Biochemist: This site on a DUF1579 domain-containing protein from Alphaproteobacteria mixes greasy and acidic side chains across its strands and loops. How does a binder cover the first kind without stranding the second away from water?

The target sequence is MGNDKRFESLARLVGSWKTTITMHREDGATGDVSHATDVYSWSANRKFLHHDVDADMGGQRHQSFEVIALNPSGEGFVSRSYDPDGSFSDYSCWFEGPAWNIEGAYLRFSGQFSESGDVLSGQWEQLTEAGHWQPFMKVMLRRNADEA

The starting binder, a 72-residue helical minibinder, is GDEELEELIEELKRELRELVREIEEKGKETEEDRKEIRKQLKKLFKAMREYYKKNNLASYEWLIVKFLVMPI

Predicted complex (target, then binder):
């Protein structure tokens, strides 16, 4: 019970964010740095949270769209992320205190909100052939000042 | 060429998604299913590494975003 309260908890994400993206190198050195704009907004019926990504990755523009909704199983959320060609991937998402977690079949994210809620920092990991999770990318999302 | 390798990567992505969907449809994942997922991942990541190497790219991160659909 409390599906409206569960969905409203996504308010922590709502807004416009300036994102810094940093690759993890296998040798531990800091990799390339890239930037994105991430915008989360409610759907008109408030049953979905839209996430628009506009990134400059390695000199290439990347745009994608994610839709987040309540998990029909009653815990957490599910999402589907789309590329412009219509291809997609599905994820489970959930909060744990200040943590925001995203998990798919072979990619996962662990992130944490700052106390103010104005910074979300985390890292993406990929599943290796050996069955281990290896970090490959860090992100830091800073909320834009004028969205309030 | 590069276009052929891109097409191979897209085909491998579709096959992986179909495999995951079939496992979900039958309602339980077996150890054999998990091994098959890892086998398909091996093929996919091998193709992405070949693409990276052939194109002499400055950053692998672009390939992950280009080929693997993920929120940021």
């Amino acid at each position: 019970m409390g599906n409206d309260k569960r969905f409203e908890s996504l308010a922590r994400l709502v807004g416009s964010w300036k994102t810094t993206i940093t690759m993890h190198r296998e040798d531990g050195a800091t990799g390339d740095v890239s930037h994105a704009t991430d915008v989360y907004s409610w759907s008109a019926n408030r049953k979905f949270l839209h996430h628009d990504v506009d990134a400059d990755m390695g000199g290439q523009r990347h745009q994608s769209f994610e839709v987040i909704a309540l998990n029909p199983s009653g815990e957490g959320f599910v999402s589907r992320s789309y590329d412009p060609d219509g291809s997609f991937s599905d994820y489970s998402c959930w909060f744990e205190g200040p943590a925001w977690n995203i998990e798919g079949a072979y990619l996962r994210f662990s992130g944490q909100f700052s106390e103010s809620g104005d910074v979300l920092s985390g890292q993406w990991e990929q599943l290796t052939e050996a069955g281990h999770w290896q970090p490959f990318m860090k992100v830091m999302l800073r909320r834009n000042a004028d969205e309030a | 060429g590069d276009e052929e390798l891109e097409e191979l990567i897209e085909e491998l992505k579709r096959e992986l998604r179909e495999l995951v969907r079939e496992i979900e449809e039958k309602g339980k994942e077996t150890e054999e299913d998990r091994k098959e997922i890892r086998k398909q991942l091996k093929k996919l990541f091998k193709a992405m590494r070949e693409y990276y190497k052939k194109n002499n790219l400055a950053s692998y991160e672009w390939l992950i975003v280009k080929f693997l659909v993920m929120p940021i």

Structural biologist: We can judge each change to the binder against the parent sequence, meaning the best design so far. All the structures and binding outcomes here are predicted, and none is measured.

Biochemist: What does L to I at position 41 do?

Structural biologist: It is predicted to be neutral. From helix 2, either isomer rests against target Y106 and L127, so the branch point seems unimportant. The parent sequence keeps leucine.

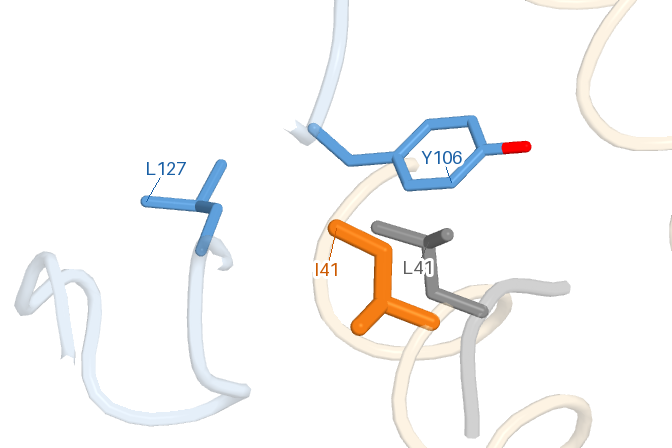
L to I at position 41, with the old side chain gray, the new one orange, and target Y106 and L127 blue. Dashes in these pictures mark polar contacts in a single prediction; a bond that most other predictions lack is treated as absent in the text.

Biochemist: And K to I at position 42, with V to I at position 69?

Structural biologist: The calculation disfavors that pair. In the parent sequence, K42 on helix 2 meets target E129, and V69 in the tail loop nestles among target S81, Y82, D83, S87 and F88. Isoleucine might crowd that spot, but this design cannot be placed reliably, and neither change can be blamed alone.

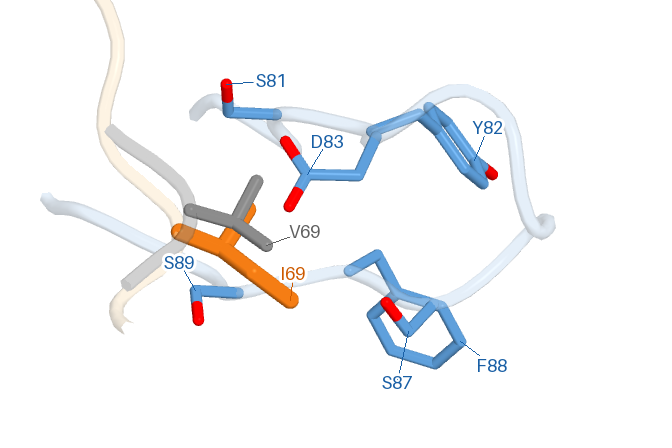
V to I at position 69, near target S81, D83 and F88.

Biochemist: What about V to E at position 65 and P to L at position 71?

Structural biologist: Together they are expected to hurt. Binder V65, on helix 3, lies against target M57 and H62, while the tail's P71 contacts target E66, Y91, I102 and W124. Burying a charge or losing proline's rigidity could be costly, though there is no dependable new structure to consult.

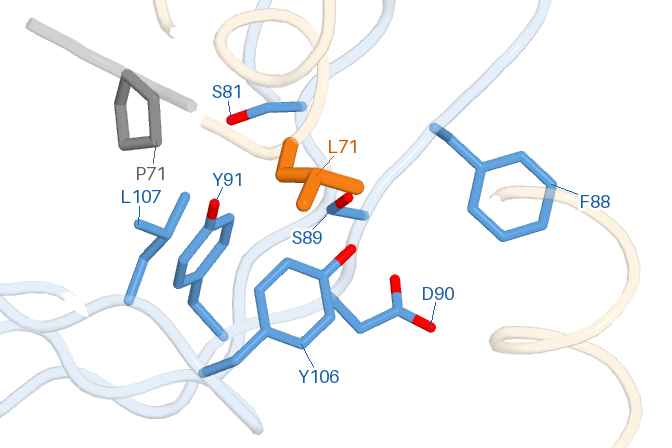
P to L at position 71, overlaid on the parent sequence's pose, near target Y91, Y106 and L107.

Biochemist: How does E to D at position 10 fare?

Structural biologist: No real difference is expected. Binder E10, on helix 1, sits near the like charge of target D85. The shorter aspartate makes no lasting contact, which suggests that any repulsion it relieves is minor.

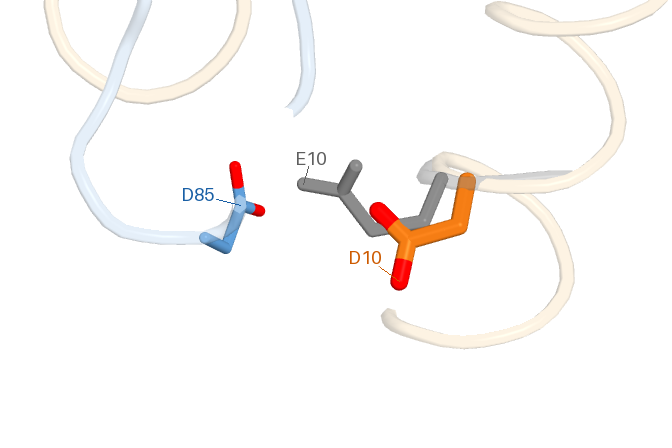
E to D at position 10, with target D85.

Biochemist: And W to Q at position 62?

Structural biologist: The prediction is neutral. This helix 3 tryptophan leans on target M57 and Q60, whereas glutamine hydrogen-bonds to target D32, perhaps an even trade. Binder P71 also loses touch with target I102.

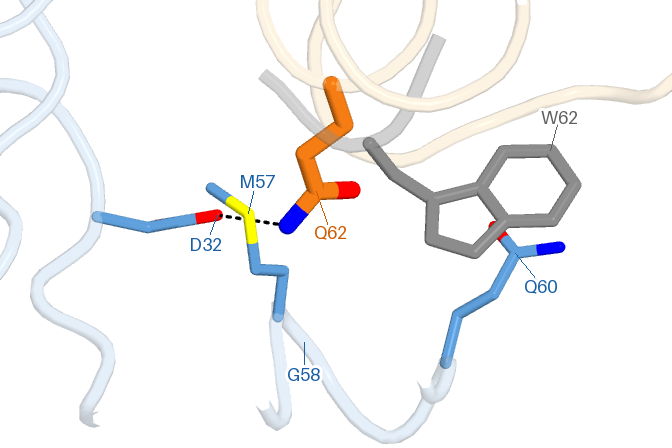
W to Q at position 62, with target D32, M57 and Q60.

Biochemist: What of F to L at position 45 plus I to N at position 72?

Structural biologist: That design is predicted to be strongly deleterious. Binder F45, on helix 2, only grazes target Q126 and L127, while the terminal I72 sits against target I21 and V53. An amide would plausibly suit those greasy partners poorly, but the new binding mode is uncertain and neither change is isolated.

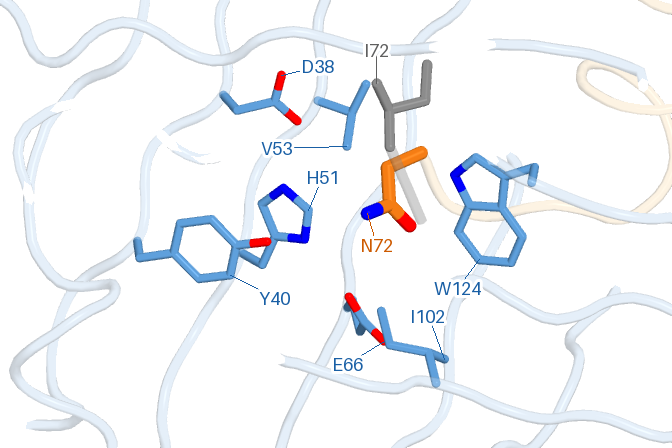
I to N at position 72, near target D38, H51 and V53.

Biochemist: And K to I at position 13 with I to L at position 72?

Structural biologist: They are expected neither to help nor to hurt. Helix 1 loses a glancing contact with target S87, and leucine keeps target V53 but not I21. Binder W62 also shifts from target Q60 toward M23 and D32. The terminus seems to accept another aliphatic residue.

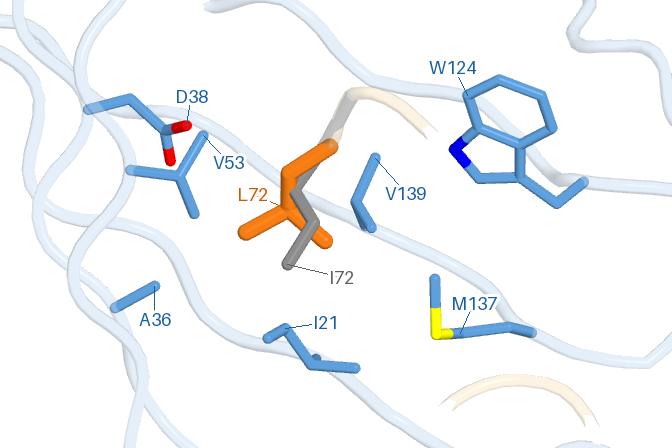
I to L at position 72, with target I21 and V53.

Biochemist: What happens with I to L at position 64 and M to I at position 70?

Structural biologist: The calculation is indifferent, so the starting binder remains the parent sequence. On helix 3, L64 keeps target F136 and adds Q126. In the tail, I70 meets target L107, W124 and F136 as methionine does, so the hydrophobic contacts largely survive.

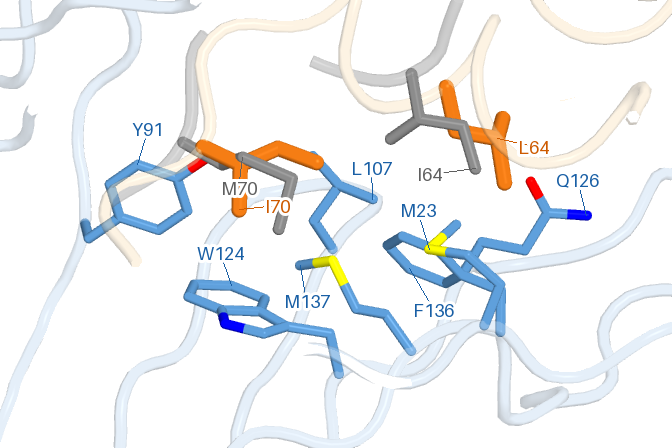
I to L at position 64 and M to I at position 70, with target L107, W124, Q126 and F136.

Biochemist: How about F to Y at position 45?

Structural biologist: This is expected to help, and it enters the parent sequence. Where phenylalanine only brushes the target, tyrosine lies against target Q126 and T128 and hydrogen-bonds to Q126 and the L127 backbone. The added hydroxyl probably anchors a loosely held ring.

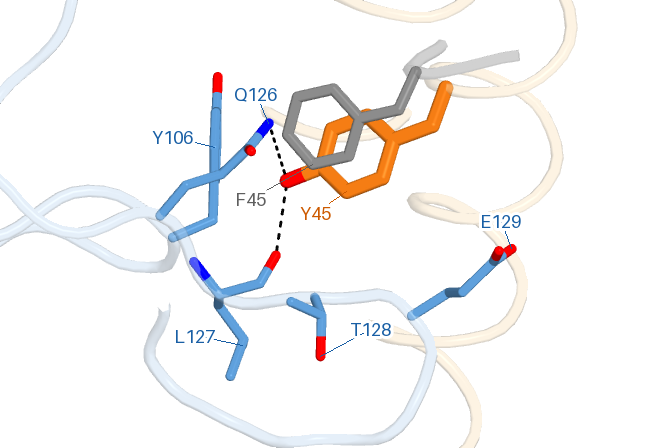
F to Y at position 45, with target Q126, L127 and T128.

Biochemist: And E to Q at position 24?

Structural biologist: It is predicted to be neutral. The helix 1 glutamate has no consistent partner here, and glutamine merely skims target D90. Elsewhere, binder R49 swaps its salt bridge from target E129 to E26.

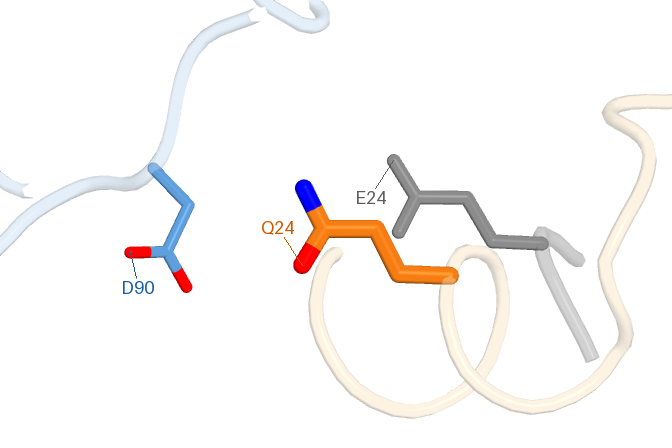
E to Q at position 24, with target D90.

Biochemist: What does R to Y at position 17 do?

Structural biologist: It is neither favored nor disfavored. From helix 1, arginine lies on target F88 and hydrogen-bonds to its backbone. Tyrosine keeps only the packing, so that bond appears dispensable or compensated.

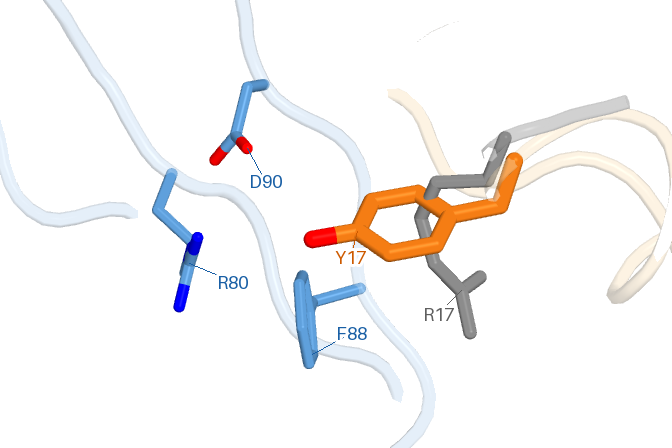
R to Y at position 17, with target R80, F88 and D90.

Biochemist: And L to T at position 41?

Structural biologist: That is expected to hurt badly. Threonine hardly reaches target Y106 and L127, which leucine presses against, and binder R49 loses its salt bridge to target E129. Since isoleucine is tolerated, the likely problem is threonine's smaller size and polarity, rather than its branching.

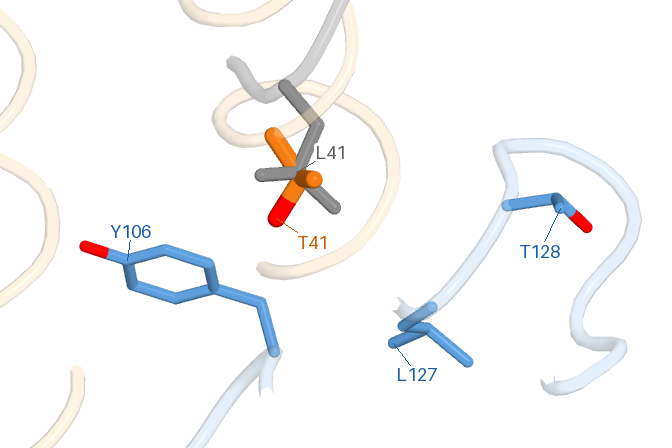
L to T at position 41, with target Y106, L127 and T128.

Biochemist: What about M to V at position 70?

Structural biologist: The calculation favors it, and it is carried forward. Methionine touches target L107, W124 and F136. Valine retains only W124, but the backbone of binder P71 gains a hydrogen bond to that tryptophan. A compact side chain may let the tail settle better.

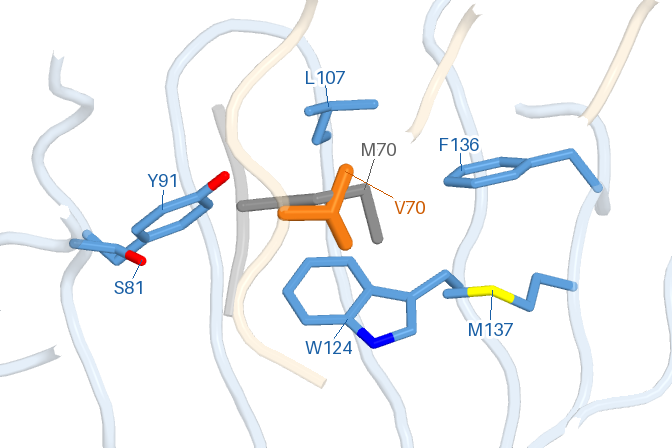
M to V at position 70, with target L107, W124 and F136.

Biochemist: And R to K at position 17 with V to G at position 69?

Structural biologist: The pair is predicted to be beneficial, and both join the parent sequence. Where arginine rests on target F88, lysine lies along S87 and hydrogen-bonds to S89 and the F88 backbone. Glycine gives up valine's broad packing and its backbone bond to target Y91, leaving only faint contacts. Meanwhile binder K13 gains a salt bridge to target D85, binder V20 reaches target Y106, and binder V70 reaches target M137, although P71 loses its new bond. Glycine may allow the binder to reseat, but the credit cannot be divided.

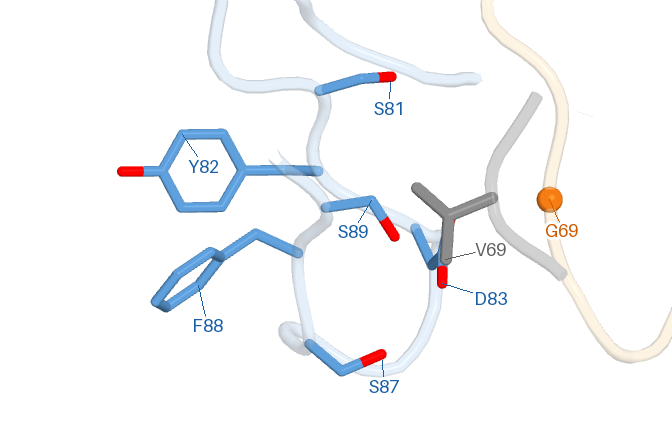
V to G at position 69, with target S81, D83, S87 and F88.

Biochemist: How do E to I at position 29 and W to V at position 62 fare?

Structural biologist: They are expected to help, and both are kept. Loop position 29 has no stable target contact either way. In the parent sequence, W62 spreads over target I21, M23, D32, S34 and M57, whereas valine touches just M23. Binder R49 gains a salt bridge to target E26, and binder K66 a hydrogen bond to target Q60. Less bulk may make room for these, though position 29 could also contribute.

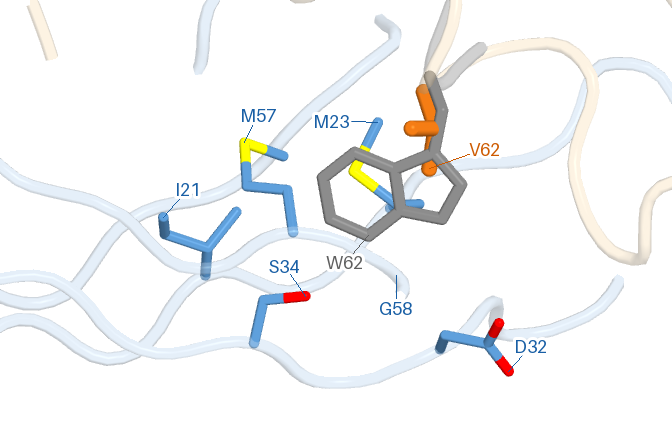
W to V at position 62, with target M23, D32 and M57.

Biochemist: What about E to Q at position 24 alongside K to E at position 39?

Structural biologist: The predicted effect is neutral. Binder E24 now lies near target D90, and glutamine removes that pairing of like charges with no evident reward. Position 39, on helix 2, engages the target in neither form.

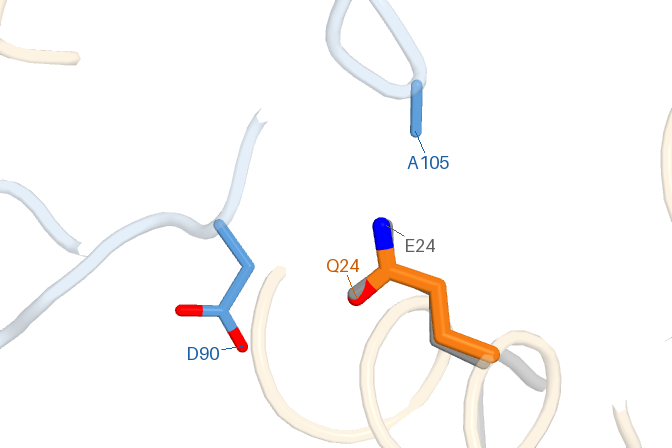
E to Q at position 24, with target D90 and A105.

Biochemist: And E to Q at position 24 with K to E at position 35?

Structural biologist: The calculation again shows no preference. Glutamine just brushes target D90, and neither residue at position 35, on helix 2, finds a lasting partner. The charge at position 24 seems to matter little.

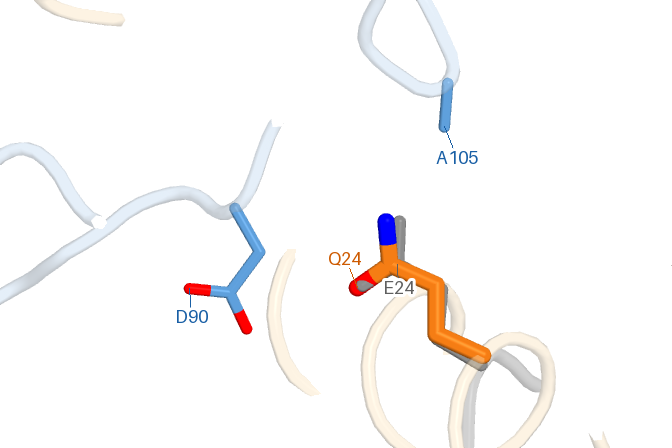
E to Q at position 24, beside target D90 and A105.

Biochemist: What does R to V at position 38 do?

Structural biologist: It is predicted to be neutral and is not kept. On helix 2, valine preserves arginine's contact with target E129 and adds L127, while binder I29 reaches target A105. However, binder R49 switches from target E26 to E129, and binder E61 and K66 lose hydrogen bonds, so gains and losses may cancel.

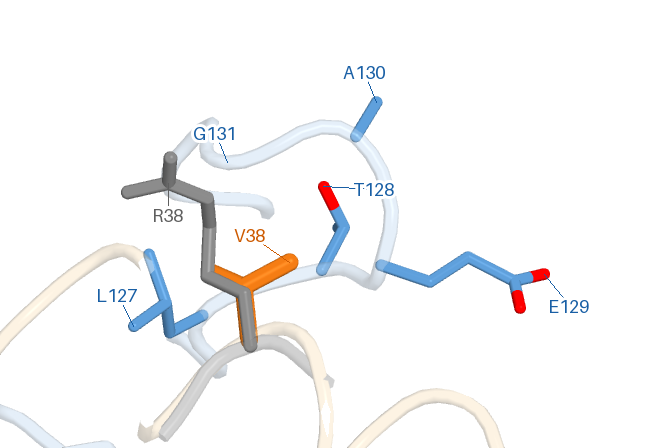
R to V at position 38, with target L127 and E129.

Biochemist: Which design comes out best overall?

Structural biologist: The one carrying K17, I29, Y45, V62, G69 and V70. The calculation strongly favors it over the start and models its interface with confidence.

Its sequence is GDEELEELIEELKRELKELVREIEEKGKITEEDRKEIRKQLKKLYKAMREYYKKNNLASYEVLIVKFLGVPI

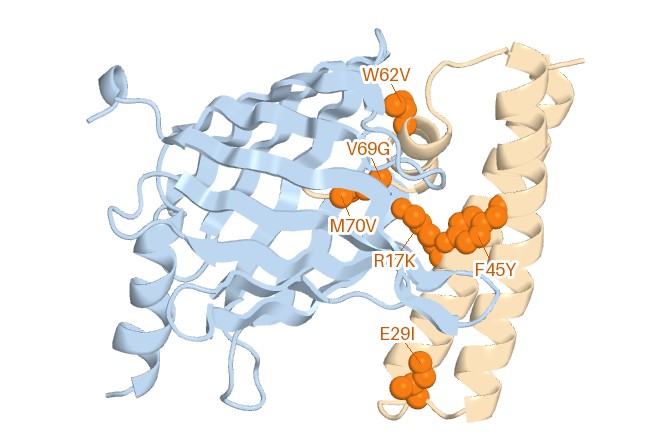
The whole final complex, with the target pale blue, the binder pale orange, and side chains that differ from the start as orange spheres.

Biochemist: So what does this target want from a binder?

Structural biologist: The predictions favor hydrophobic contacts supported by well-placed polar ones. On helix 2, that means leucine or isoleucine at position 41 against target Y106 and L127, and tyrosine at 45 bonding to the target's L127 backbone. Binder I64 and V65 cover target F136 and M57, binder V70 and P71 meet target W124, and an aliphatic residue at 72 meets target V53. Binder K13 and R49 pair with the target's acidic D85 and E26.

Smaller residues are favored in places: valine at 70 on its own, glycine at 69 together with lysine at 17, and valine at 62 together with isoleucine at 29. Easing like charges at 10 or 24 brings no predicted gain. The clearest thing to avoid is a small polar residue at 41. On the evidence of paired changes only, the predictions also caution against asparagine at 72, isoleucine at 69, glutamate at 65 and leucine at 71.